A glycine sits in a beta strand of this haloacid dehalogenase from Actinopolyspora, offering its backbone to a neighboring chain. Helices and loops around that strand complete the site, which a 69-residue minibinder approaches with a helix and a strand of its own. Every structure and binding outcome described here is computed, and none is measured.

Target sequence: MRTALSALVTDYGGVLDDHGTEQPGARAPLLVRLGELRERGVATALLSNGNSVPPEVADAGVLDVMVLSAEVGTSKPDPAIYHLTAEFLGVSPRNCVFVDDVARNVSAAVRTGMVGVLHRDVASTLDELAVLFE

Starting binder: MSEEERREELRRKEFELRKAIVSALLESGFSPELAREPKTRIAVNPETGEKLRIRFEVGEDIKVKVEKL

Folding the sequences together gives this model.
């Protein structure tokens, strides 16, 4: 088993809520993928600068950790919130993949040692997650 | 080999190279980032500040170019 990457940290807005080309009513593709990775043993976290998590994400059973900036007193792109998130997951930043649609937030994650994915569209993010996690 | 089979072989080769390069970067202390440009990564060593650009060029075969920034 590869041991380098064992966690996925993701934003909600512009990432998990991106339906791409899926029809209305279908679950968002990245939310589905998050759950699949978790079933395979990948630790999962939401890291959001927002104030709340929509119920469909919170209740989906696909997240081990939810970090909201308002609850922890620091925010992206401050290095502290990335370290805190990895700590809550029980892993090193070097074991984390971080997905966000804001370039500054991704660059900050990379500076802490995480693998960064700048989300542009569902297809390219799914392709990159396959490379990173198999 | 058919045209379709050749394209599929190149895609599979590219996929495996992308995986191998990520593994090598991580083993070397670099944290990769998928760049804005397709087929491109920026990798940063957080301890030294060293940066690399890794770019894939796909034609008859696959070429990987590494540039120190």
């Amino acid at each position: 088993m590869r041991t380098a990457l064992s966690a996925l940290v993701t934003d909600y807005g512009g990432v998990l809520d991106d339906h791409g080309t899926e029809q209305p009513g279908a679950r968002a593709p990245l939310l589905v993928r998050l759950g699949e990775l978790r079933e395979r043993g990948v630790a999962t976290a939401l890291l959001s600068n927002g104030n709340s998590v929509p119920p469909e994400v919170a209740d989906a059973g696909v997240l081990d950790v939810m970090v909201l900036s308002a609850e922890v007193g620091t925010s992206k792109p401050d290095p502290a919130i990335y370290h805190l998130t990895a700590e809550f997951l029980g892993v090193s930043p070097r074991n984390c993949v971080f997905v966000d649609d804001v370039a500054r937030n991704v660059s900050a994650a990379v500076r802490t040692g995480m693998v960064g994915v700048l989300h542009r569209d569902v297809a390219s993010t799914l392709d990159e997650l396959a490379v990173l996690f198999e | 080999m058919s045209e379709e089979e050749r394209r599929e072989e190149l895609r599979r080769k590219e996929f495996e190279l992308r995986k191998a390069i990520v593994s090598a970067l991580l083993e070397s202390g670099f944290s990769p980032e998928l760049a804005r440009e397709p087929k491109t990564r920026i990798a940063v060593n957080p301890e030294t500040g060293e940066k690399l650009r890794i770019r894939f060029e796909v034609g008859e075969d696959i070429k990987v170019k590494v540039e120190k920034l």

The binder's first strand pairs with that glycine, target G116, while its first helix lies across target A130, V131 and L132. Each design makes a substitution in the binder and is compared with the reference, the best design so far.

## L26K

Binder L26, in the first helix, rests against target L5. What happens with a lysine there? A large loss in binding is predicted, and the binder cannot be placed reliably. A charged group is probably a poor partner for the nonpolar leucine.

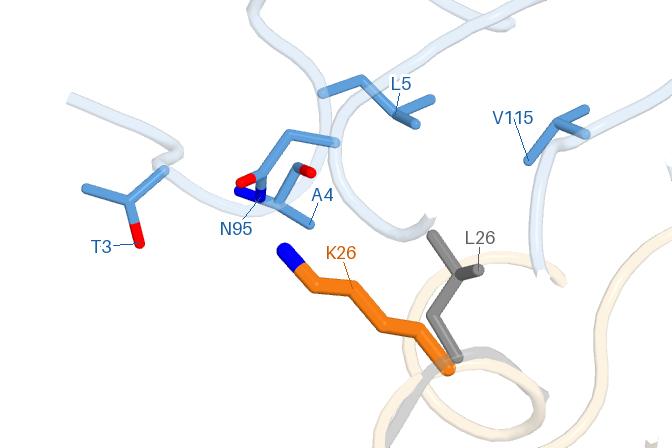
L26K overlaid on the earlier pose near target A4, L5 and V115, with the old side chain gray, the new one orange and target residues blue. These views use one predicted model apiece and draw its polar contacts as dashes; some don't hold up in repeat predictions, and the text doesn't count them.

## F15L

Earlier in the same helix, F15 covers target A130 and V131. Can leucine do that job? The design ranks far worse. Leucine keeps V131 but loses A130, suggesting that this patch needs the reach of a ring.

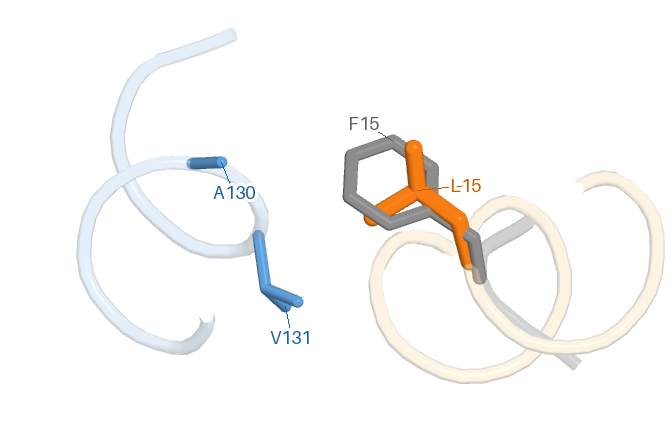
F15L beside target A130 and V131.

## E37W

Binder E37, in a loop, only grazes target R120. How does a bulky tryptophan fare? It is predicted to impair binding severely, leaving no dependable pose. The glutamate's faint contact does not explain so large an effect.

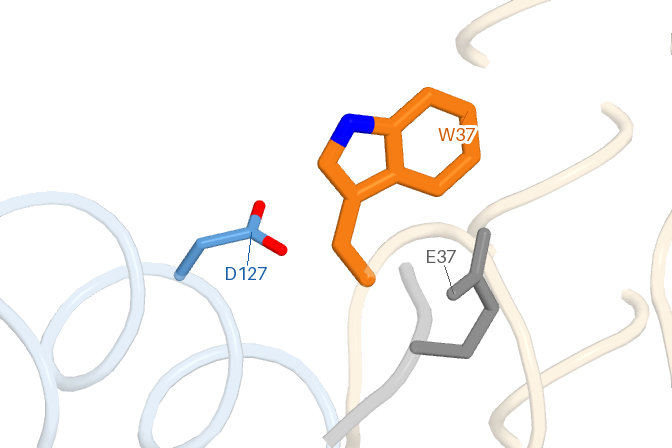
E37W overlaid on the earlier pose near target D127.

## L26W

What if binder L26, the neighbor of target L5, becomes tryptophan? This is predicted to improve binding, and the design becomes the reference. W26 lies against target A4 and R94, and hydrogen bonds to R94 through both its backbone and its side chain. The indole seems to suit this spot by combining a broad nonpolar face with a hydrogen bond donor.

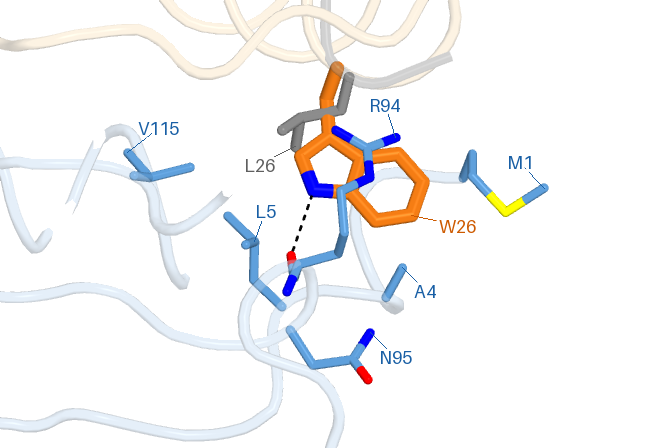
L26W among target A4, L5, R94 and N95.

## G29E

The binder's loop residue G29 brushes target R94. Does a glutamate near that arginine pay off? The prediction is a large loss, with no trustworthy placement. The loop may need a backbone shape that glycine adopts more easily.

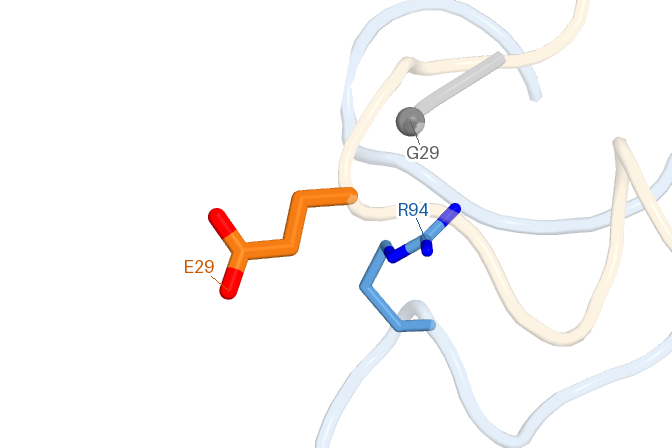
G29E overlaid on the earlier pose near target R94.

## R18K

In the binder's helix, R18 forms salt bridges with target D127 and E128 and leans on V131. Is lysine, with the same charge, an adequate substitute? It is predicted to be strongly deleterious, and the pose becomes uncertain. Arginine's broad guanidinium group can probably span the acidic pair in a way that lysine's amine cannot.

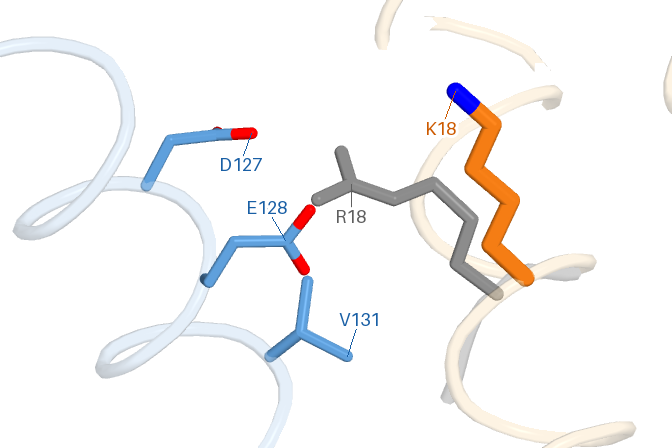
R18K overlaid on the earlier pose near target D127, E128 and V131.

## E33N

E33, on the binder's first strand, lies along target V106 and V110 and hydrogen bonds to S107. What does the shorter, neutral asparagine do? It ranks far worse. The binder shifts, N33 only skims target G116, and binder K19 loses a hydrogen bond to the backbone of target E134. Glutamate's length likely lets it cover the valines and still reach the serine.

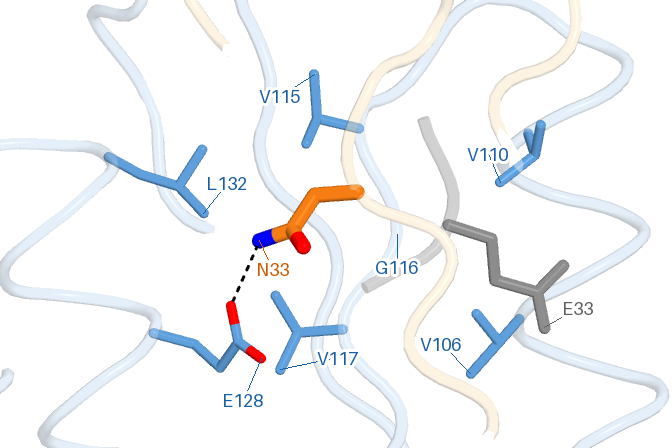
E33N with target V106, V110 and G116.

## F30N

The backbone of binder F30, in a loop, hydrogen bonds to target R94. Does it matter if the side chain becomes asparagine? Binding is predicted to suffer greatly, and no convincing pose emerges. A backbone contact alone cannot explain this, though the ring may help hold the loop in shape.

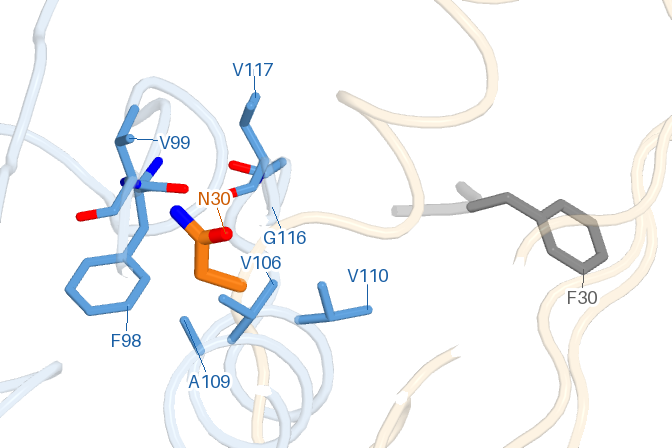
F30N overlaid on the earlier pose near target V106, V110 and V115.

## L34F

Binder L34 pairs its backbone with target G116 and L118, and nestles its side chain among V117, E128 and L132. How does phenylalanine fit? A large predicted loss follows. F34 still meets V117 and E128, but the L132 contact and its backbone hydrogen bonds are gone. The ring apparently pushes the strands apart.

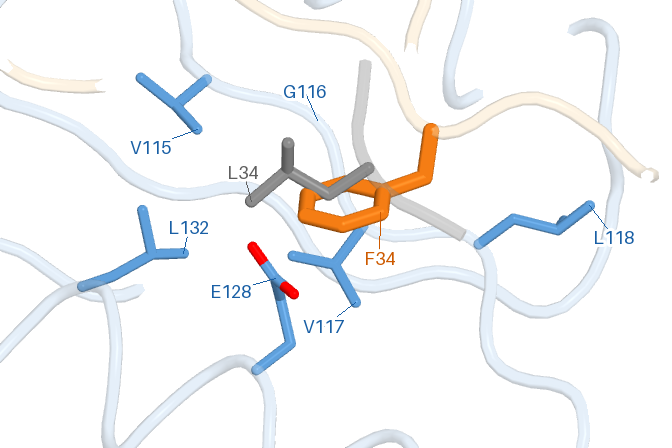
L34F among target G116, V117, L118, E128 and L132.

## V22L

From the binder's helix, V22 makes light contact with target V131 and L132. What comes of extending it to leucine? The design ranks far worse and yields no reliable pose. There may be less room under the helix than the light contact implies.

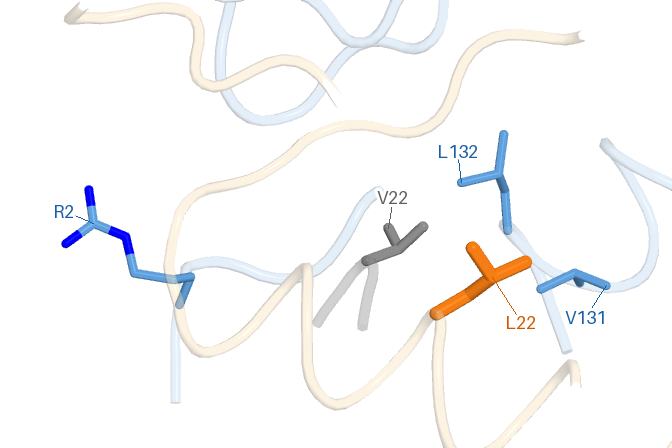
V22L near target V131 and L132.

## R18L

Binder R18 touches target V131 as well as bridging D127 and E128. Can a purely nonpolar leucine serve here? It is predicted to impair binding heavily, with the placement left in doubt. Leucine cannot form salt bridges, so the acidic pair would probably lose its partner.

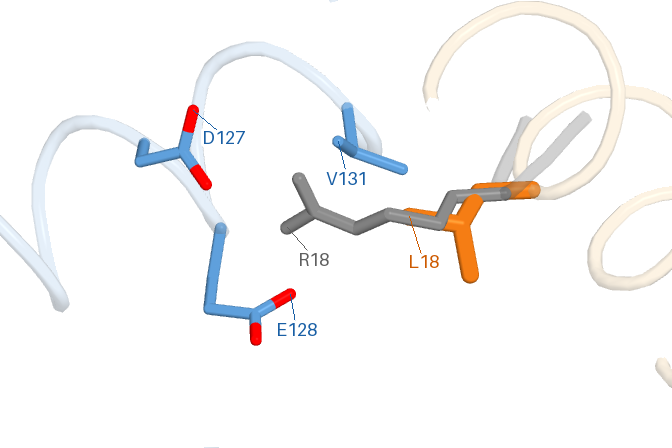
R18L overlaid on the earlier pose near target D127, E128 and V131.

## S23G

S23, in the binder's helix, has only a passing contact with target R2. What is the effect of trimming it to glycine? The substitution is predicted to be highly deleterious, and the complex is not modelled with confidence. The contact explains little, but glycine's tendency to destabilize helices is a possible cause.

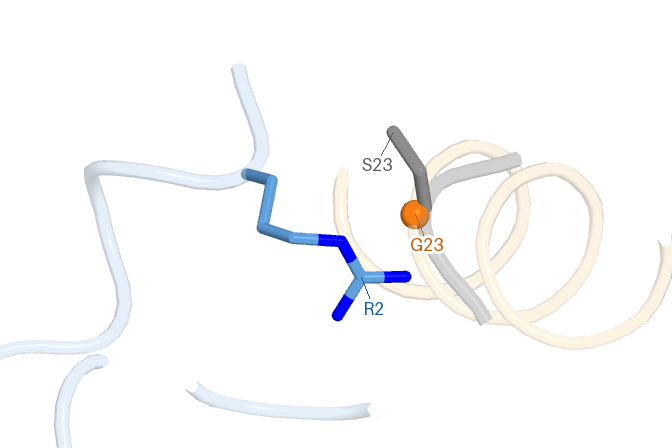
S23G overlaid on the earlier pose near target R2.

## R18Y

Tyrosine offers a long side chain with a polar tip. Can it replace binder R18 against target D127, E128 and V131? Another large loss is predicted, again without a credible pose. With lysine, leucine and tyrosine all ranking far worse, the site seems to need both the charge and the shape of arginine.

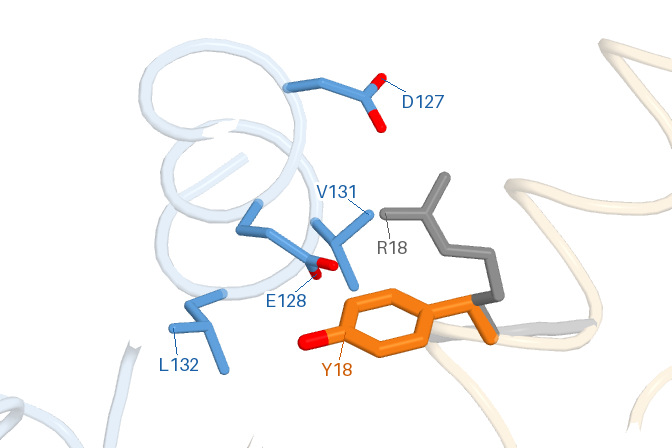
R18Y overlaid on the earlier pose near target D127, E128 and V131.

## A35G

Just past the binder's first strand, A35 sits loosely beside target L118, R120 and E128. What happens when glycine removes its methyl group? The result is a large predicted gain, and this design, carrying L26W+A35G, becomes the reference. The G35 backbone hydrogen bonds to target R120, and binder R36 now rests on target L118. Less bulk and more flexibility probably let the loop settle closer.

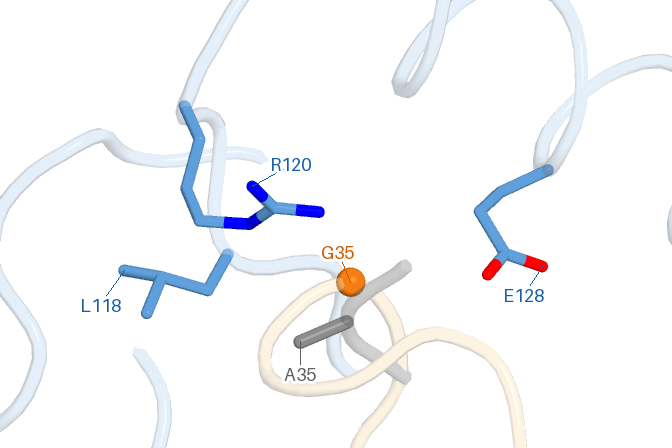
A35G beside target L118, R120 and E128.

## F30L

In the current reference, binder F30 just grazes target R94. Is leucine, which is also nonpolar, a workable replacement? It ranks far worse, and the binder has no well-defined placement. Taken with F30N, this hints that the ring has a structural role that its target contacts do not reveal.

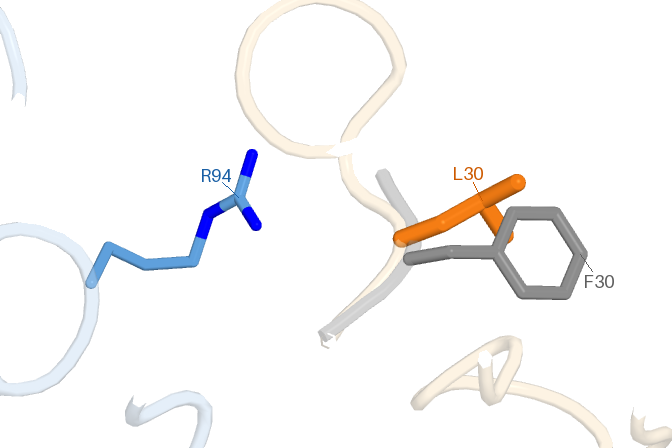
F30L overlaid on the earlier pose near target R94.

## P32Y

P32, on the binder's strand, sits against target V115 and pairs its backbone with G116. What does tyrosine bring? It is predicted to impair binding greatly. Both contacts survive, while binder P46 loses touch with target G113. That change seems small for the outcome, so proline's rigidity may also matter.

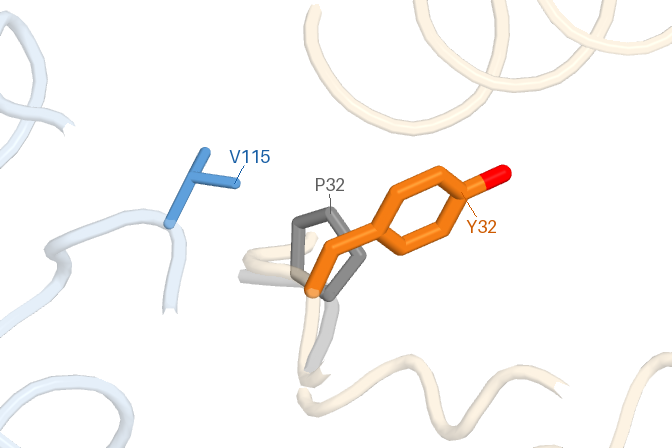
P32Y beside target V115.

## F15Y

Tyrosine adds just a hydroxyl to binder F15, the ring over target A130 and V131. How does that play out? The design ranks worse, by a smaller margin than F15L did. Y15 keeps both contacts and hydrogen bonds to the A130 backbone, and binder E33 gains a packing contact with target S107, but binder V22 parts from target L132. The new bond may nudge the helix off its preferred seat.

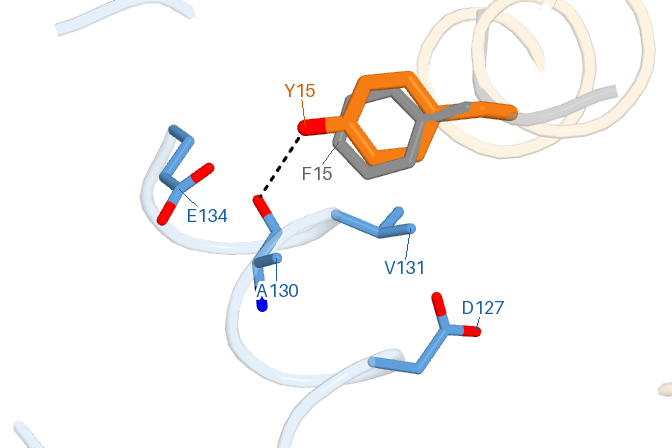
F15Y near target A130 and V131.

## What the target asks of a binder

The best design is L26W+A35G, which ranks far better than the start and has a confidently predicted interface.

Final binder: MSEEERREELRRKEFELRKAIVSALWESGFSPELGREPKTRIAVNPETGEKLRIRFEVGEDIKVKVEKL

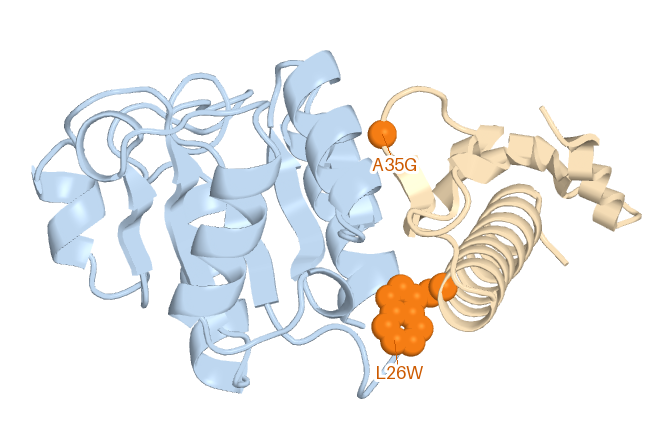
The final complex, with the target pale blue, the binder pale orange and the substituted positions 26 and 35 as orange spheres.

The predictions favor a binder strand that pairs with target G116 and L118. Along it, they prefer proline at 32 against V115, glutamate at 33 reaching V106, V110 and S107, and leucine at 34 among V117, E128 and L132. Glycine at binder position 35 appears to let the following loop meet target R120 and L118.

On the binder's helix, they favor phenylalanine at 15 over target A130 and V131, arginine at 18 for D127 and E128, a compact valine at 22 near L132, and tryptophan at 26 against A4 and R94. Binder S31, R41, V44 and P46 also contribute contacts, but their substitution is untested.

The predictions argue against lysine at binder position 26, extra bulk at 22, 32, 34 or 37, and glycine at helical position 23. They also favor keeping binder G29 and F30, although both make little contact with the target. Even a conservative substitution can bring a large predicted loss here, and a new hydrogen bond does not ensure a better rank.